Nanobody variants against a TetR family regulator

The target was a bacterial transcriptional regulator of the TetR family.

Target sequence: MSPRTRIIDAAKTVFRRQGFRRSSIEQAAEAAGLTRQALYHHFKSKEALFRAVIERFYEDAFAAETAAAAAAEKAGGSLPDVIVAAVTAKLGQLAESLDGSPHVEELFSEHLAQARDLYQKYSAAHGEQLAATIARICRKQGLTLSAGMTPRDLARCVEMTINGTKSAYPAMQPAAAFLRDLEIMLRTFVAGAVSPAKPRAAKPKPAKKSTNKPVKKSTRKHLGDRK

Starting nanobody, numbered sequentially along the chain: QVQLVESGGGVVQPGRSLRLSCAASGFTFGFNELGWYRQAPGKQRELVASIFPPSNLAYYADSVKGRFTISRDNSKNTMYLQMNSLKPEDTAVYYCAKISLRSGGDTPGVWGQGTQVTVSS

All structures were predicted, and every verdict on binding was computed from them rather than measured.

Mutant 1. The starting binder, as the first reference, received p.Phe31His and p.Leu57Phe. Phe31 in CDR1 had nestled among target Leu91, Gly92, Ala95, Met172, Phe178 and Leu179, while Leu57 in CDR2 lay against target Ala72, Ala75 and Gly77. The pair was predicted to be very harmful. No reliable pose emerged. Polar histidine probably suited that hydrophobic pocket poorly, though either swap could have been responsible.

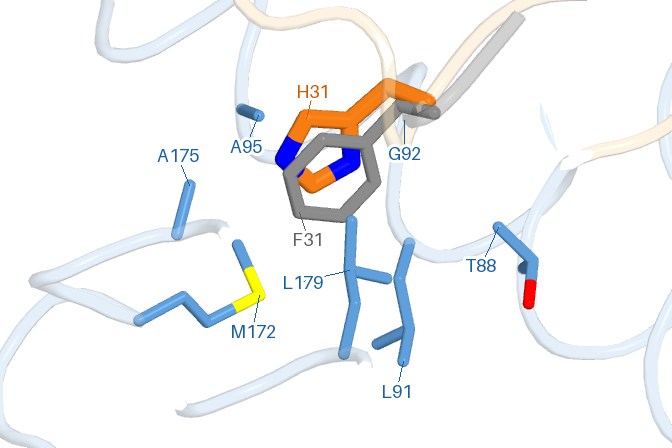
The p.Phe31His swap overlaid on the reference pose, with the old side chain gray, the new one orange, and target residues such as Leu91 and Leu179 blue. Here and below, any dashes link polar atoms that lie close in one sampled model; only those that persist from model to model count as bonds in the text.

Mutant 2. Both p.Phe29Leu and p.Glu33Lys fell in CDR1. Phe29 had grazed target Leu179, and Glu33 had no consistent partner. The prediction was strongly helpful, and this mutant became the reference. Neither new side chain held a steady contact, but the pose shifted: binder Thr28 met target Ala175, and binder Arg102 moved away from target Arg56. Relief of that charge repulsion may have contributed.

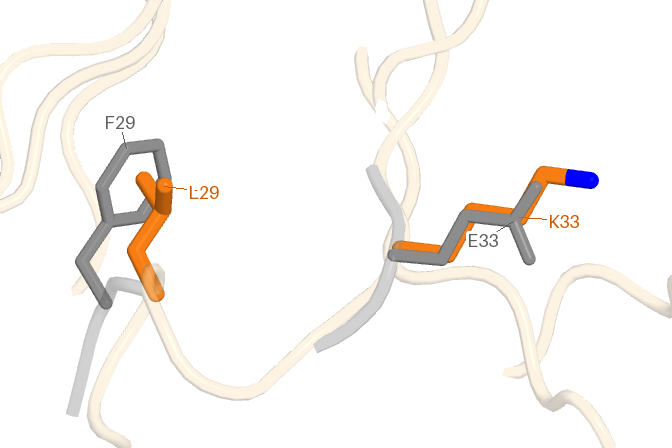
The binder swaps p.Phe29Leu and p.Glu33Lys.

Mutant 3. CDR1 next took p.Thr28Ile and p.Gly30Ser. Thr28 had rested on target Ala175, and Gly30 had brushed target Thr88 and Leu179. These swaps were predicted to be very harmful and were dropped. Ile28 still met Ala175, Ser30 made only faint contacts, and binder Asn74 lost target Ala176. Such small differences did not readily explain so large a decline.

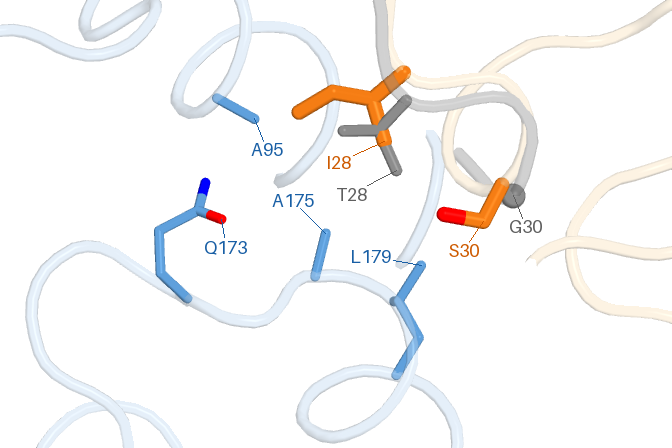
The p.Thr28Ile and p.Gly30Ser swaps with target Ala95, Gln173, Ala175 and Leu179.

Mutant 4. The reversal p.Leu29Phe came with p.Asp106Glu in CDR3. Neither outgoing residue had touched the target consistently. Predicted to be helpful, the combination became the reference. Phe29 found no steady partner, and the longer Glu106 just reached target Ala71. Binder Thr28 moved from target Ala175 to Ala95, and binder Pro54 traded target Asp81 and Ala85 for Thr88 and Leu179. The benefit may have come from this repacking around the hydrophobic pocket.

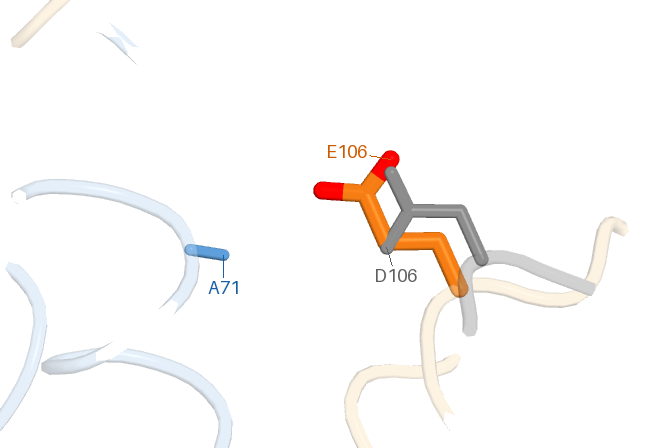
The p.Asp106Glu swap beside target Ala71.

Mutant 5. Here p.Phe31Val was paired with p.Pro54Asn. Phe31 had filled its pocket, and Pro54 in CDR2 had pressed on target Val84, Thr88, Leu179 and Glu183. The predicted effect was harmful, so the reference stood. In a shifted pose, Val31 retained only Leu179 and Asn54 merely skimmed the surface. Binder Asn32 and Lys98 gained polar bonds to target Glu96, apparently too little to repay the lost packing.

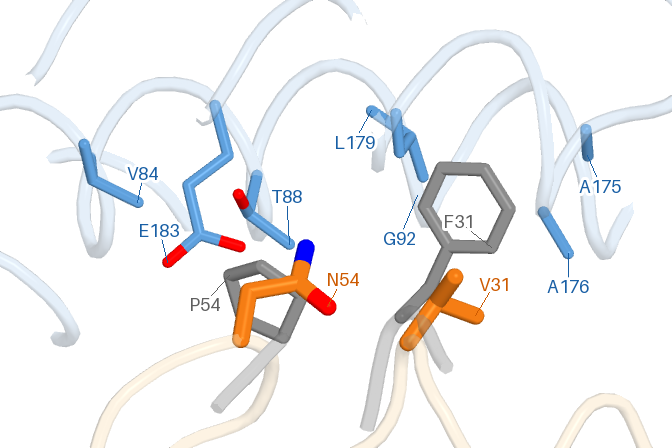
The p.Phe31Val and p.Pro54Asn swaps with target Val84, Thr88, Leu179 and Glu183.

Mutant 6. The swaps p.Thr28Ile and p.Gly30Ser recurred on the current reference, where Thr28 lay against target Ala95 and Asp99, and Gly30 lightly touched target Thr88 and Leu179. This time they were predicted to be helpful, giving a new reference. Ile28 kept threonine's partners, and Ser30 and binder Phe31 both settled against target Ala175. Binder Phe52 and Tyr59 gained target Ala85 and Ala75, respectively, although binder Asn56 lost hydrogen bonds and packing. The contrast with mutant 3 suggested that the extra bulk fitted only once CDR1 sat differently.

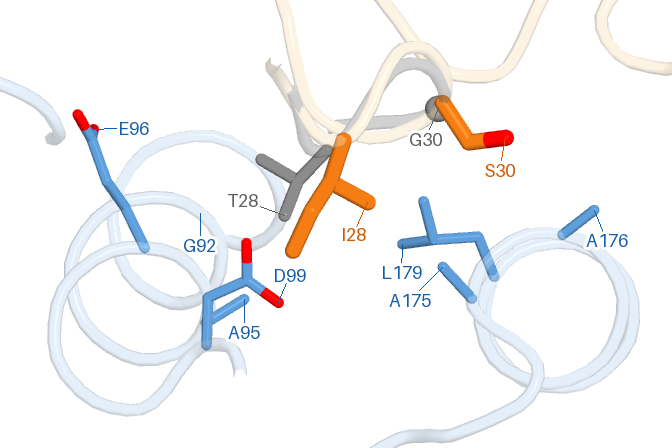
The p.Thr28Ile and p.Gly30Ser swaps with target Ala95, Asp99, Ala175 and Leu179.

Mutant 7. This mutant carried p.Ala58Leu and p.Leu101Asn. Ala58 in CDR2 had grazed target Ala75, while Leu101 in CDR3 covered Ala64, Ala67 and Ala68 on a target helix. The pair, predicted to be harmful, was not kept. Leu58 remained peripheral, Asn101 held only Ala67, and binder Tyr59 lost Ala75. A polar amide was probably a poorer cover for alanine methyl groups than leucine.

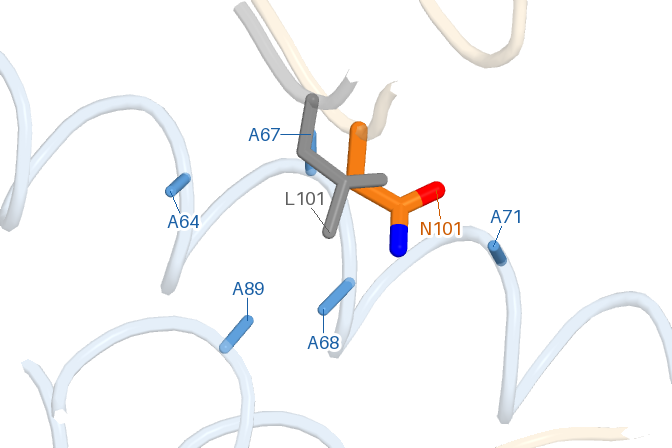
The p.Leu101Asn swap with target Ala64, Ala67 and Ala68.

Mutant 8. The swaps were p.Leu57Arg and p.Arg102Tyr. Leu57 had lain across target Ala72, Ala75, Gly77 and Asp81, and Arg102 in CDR3 had skimmed target Ala63 and Ala67. The prediction was strongly harmful, leaving the reference in place. Arg57 nevertheless formed a salt bridge with Asp81 and a hydrogen bond to the Ala75 backbone, while Tyr102 stayed marginal. Exposed polar bonds compete with water and may have been worth less than leucine's packing.

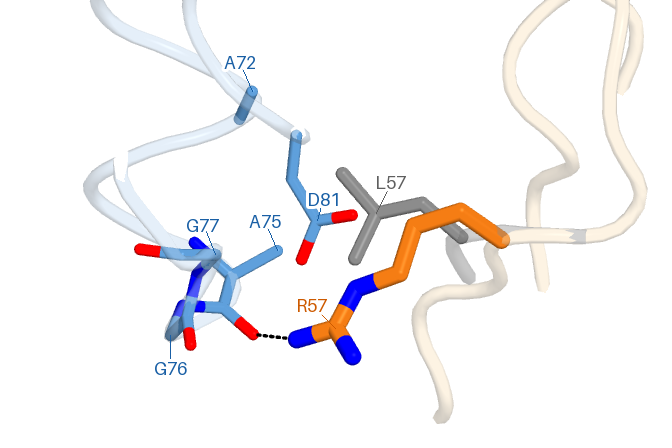
The p.Leu57Arg swap with target Ala72, Ala75, Gly77 and Asp81.

Mutant 9. Next came p.Phe31Asp with p.Arg102Leu. Phe31 had occupied the pocket, now including target Ala175, whereas Arg102 only brushed target Ala63 and Ala67. This mutant was predicted to be very harmful and was set aside. The binder could not be placed with confidence. Burying a carboxylate among nonpolar groups is costly, which made Asp31 the likelier cause.

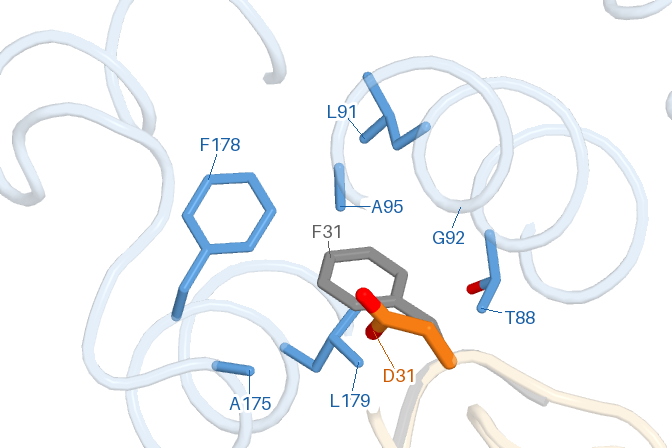
The p.Phe31Asp swap overlaid on the reference pose, with target Leu91, Phe178 and Leu179.

Mutant 10. CDR2 received p.Phe52Arg and p.Ser55Thr. Phe52 had covered target Ala71, Ala72, Ala75 and Ala85, and Ser55 had hydrogen-bonded to target Glu183 and Arg187. Together the swaps were predicted to be very harmful, and neither was retained. Arg52 lay on target Ala68 instead, and Thr55 lost the hydrogen bonds despite keeping a hydroxyl. New salt bridges elsewhere did not compensate. Charge probably suited the alanine patch poorly, and threonine's methyl may have disturbed the bonding geometry.

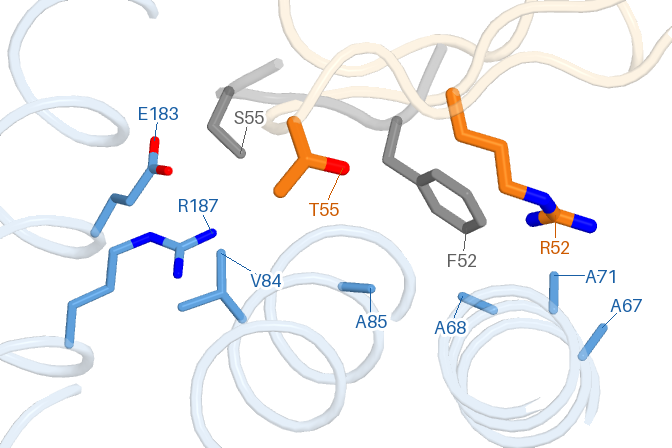
The p.Phe52Arg and p.Ser55Thr swaps with target Ala68, Ala71, Ala85, Glu183 and Arg187.

Mutant 11. With p.Phe31Lys and p.Leu57Asn, the binder changed both its pocket residue and the leucine spanning target Ala72, Ala75, Gly77 and Asp81. A very harmful effect was predicted, and the reference stayed. Without a dependable pose, no new contacts could be read. Both swaps put water-loving groups where largely nonpolar surfaces had met, a plausible cause.

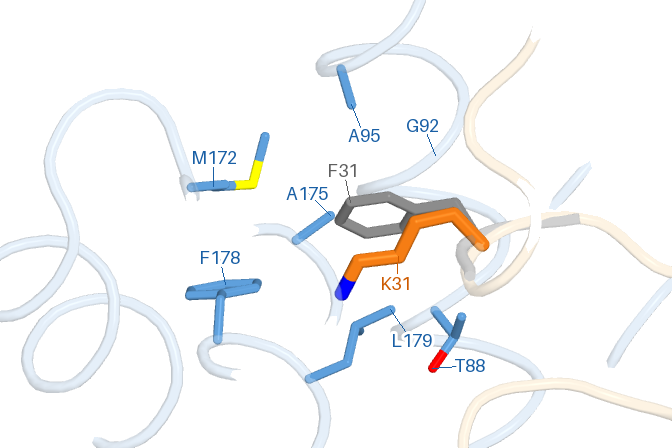
The p.Phe31Lys swap overlaid on the reference pose, with target Met172, Phe178 and Leu179.

Mutant 12. Tryptophan entered through p.Phe31Trp and p.Pro54Trp. Phe31 had sat in the pocket, with Pro54 on target Val84, Thr88, Leu179 and Glu183. The pair was predicted to be very harmful and went no further. Trp31 kept all the pocket contacts and added Thr88, but Trp54 left Val84 and Thr88 while reaching target Arg180. Binder Ser30, Phe52 and Tyr59 also lost packing, so one or both large rings may have displaced their neighbours.

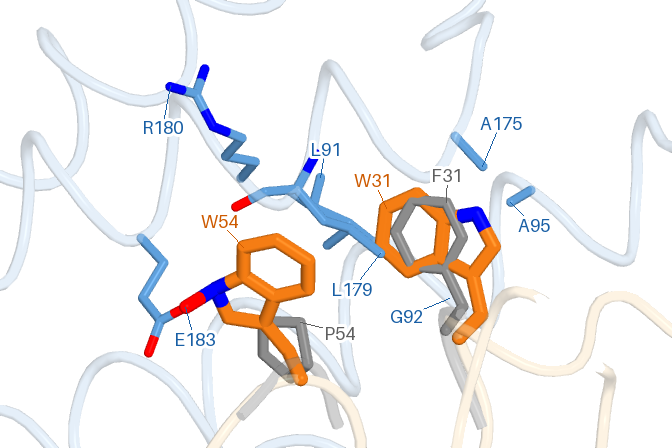
The p.Phe31Trp and p.Pro54Trp swaps with target Leu91, Leu179, Arg180 and Glu183.

Mutant 13. The swaps p.Lys33Val and p.Ala58Met replaced residues that had only grazed target Ala71 and Ala75, respectively. They were predicted to be harmful and were discarded. Val33 had no steady partner, and Met58 came no closer to real packing. Binder Phe52, Leu101 and Glu106 lost contacts along the target's alanine-rich helix, suggesting an indirect effect on loop placement.

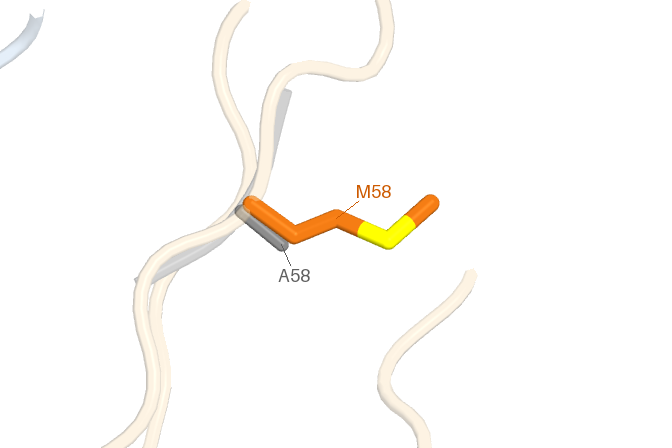
The binder swap p.Ala58Met.

Mutant 14. CDR3 took p.Leu101Pro and p.Ser103Leu. Leu101 had covered target Ala64, Ala67 and Ala68, and Ser103 had just reached target Ala63. The change was predicted to be harmless but no improvement, so the reference remained. Pro101 made only light contacts, Leu103 had no steady ones, and binder Glu106 lost target Ala71. However, binder Arg102 gained a salt bridge to target Asp60 and packing on Ala64, perhaps offsetting those losses.

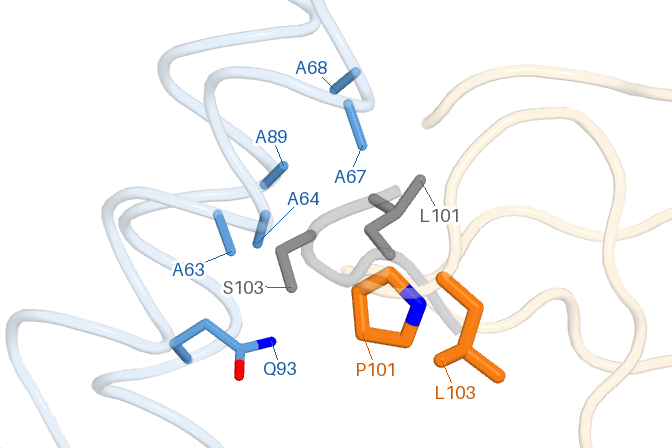
The p.Leu101Pro and p.Ser103Leu swaps with target Ala63, Ala64, Ala67 and Gln93.

Mutant 15. The reversal p.Ser30Gly accompanied p.Phe31Leu. Ser30 had leaned on target Ala175, beside Phe31 in the pocket. Predicted to be very harmful, the mutant did not replace the reference. Gly30 had no steady contact, Leu31 held only target Leu179, and binder Ile28 and Pro54 lost packing. Hydrophobicity alone seemed insufficient at position 31, although the loss of serine may also have mattered.

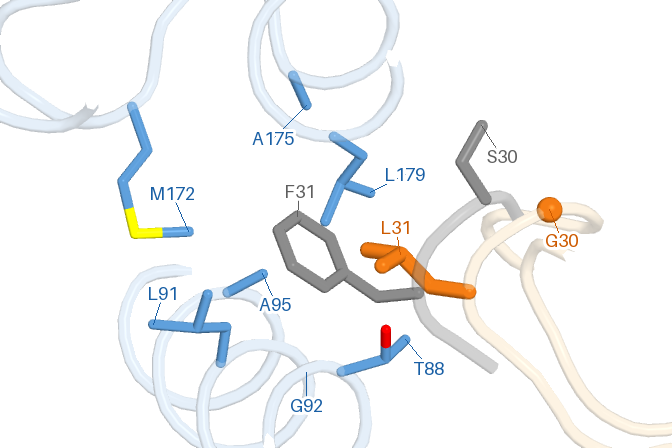
The p.Ser30Gly and p.Phe31Leu swaps with target Leu91, Ala95, Ala175 and Leu179.

Mutant 16. The CDR3 swaps p.Leu101Val and p.Glu106Ile replaced the leucine over target Ala64, Ala67 and Ala68 and the glutamate now resting on target Ala71. The prediction was harmful, and the reference held. Val101 missed Ala68, Ile106 had no steady partner, binder Ser30 lost target Ala175, and binder Arg102 again approached target Arg56. Shorter reach and renewed repulsion were plausible reasons.

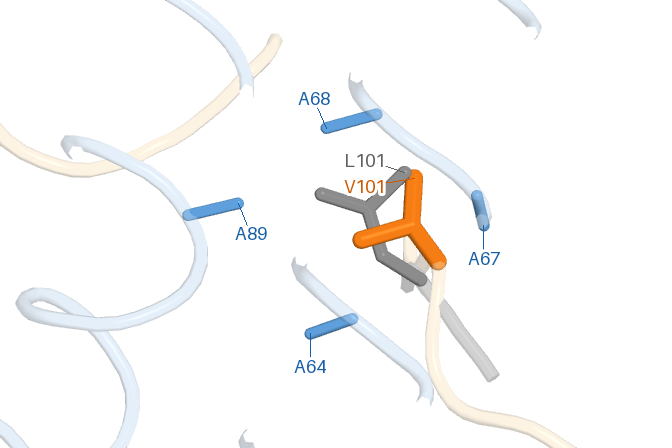
The p.Leu101Val swap with target Ala64, Ala67, Ala68 and Ala89.

The best design overall was mutant 6, which differed from the start by p.Thr28Ile, p.Gly30Ser, p.Glu33Lys and p.Asp106Glu. Its interface was modelled with confidence, and its predicted binding was far better than that of the start.

Final sequence: QVQLVESGGGVVQPGRSLRLSCAASGFIFSFNKLGWYRQAPGKQRELVASIFPPSNLAYYADSVKGRFTISRDNSKNTMYLQMNSLKPEDTAVYYCAKISLRSGGETPGVWGQGTQVTVSS

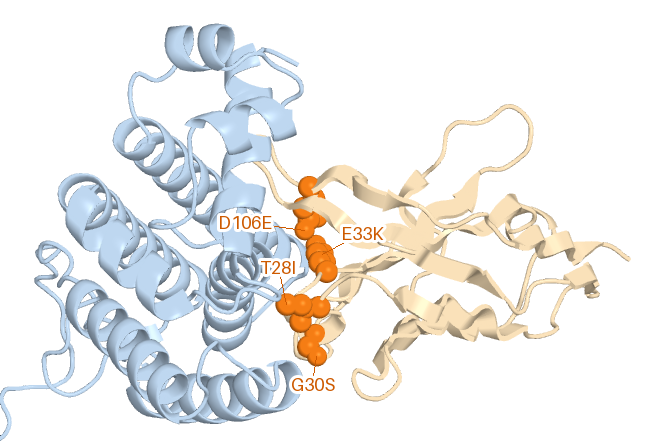
The final complex, with the target pale blue, the binder pale orange and side chains that differ from the start as orange spheres.

The predictions favored a binder that covered this target's helices with well-fitted nonpolar side chains. At binder position 31 they preferred phenylalanine, in the pocket lined by target Leu91, Met172, Phe178 and Leu179. Every replacement fared worse, though each came with a second swap. Binder Phe52, Leu57 and Leu101 covered the alanine-rich surface, with Tyr59 and Glu106 adding contact. Compact binder Pro53 and Pro54 sat on target Thr88, and the small hydroxyl side chain of binder Ser55 bonded to target Glu183 and Arg187. Binder Ile28 and Ser30 were favored together, but only in the background carrying Phe29 and Glu106.

The predictions generally disfavored polar or charged replacements on the nonpolar patches, smaller side chains in the pocket, paired tryptophans at binder positions 31 and 54, and positive charge near target Arg56. New salt bridges seldom made up for lost packing.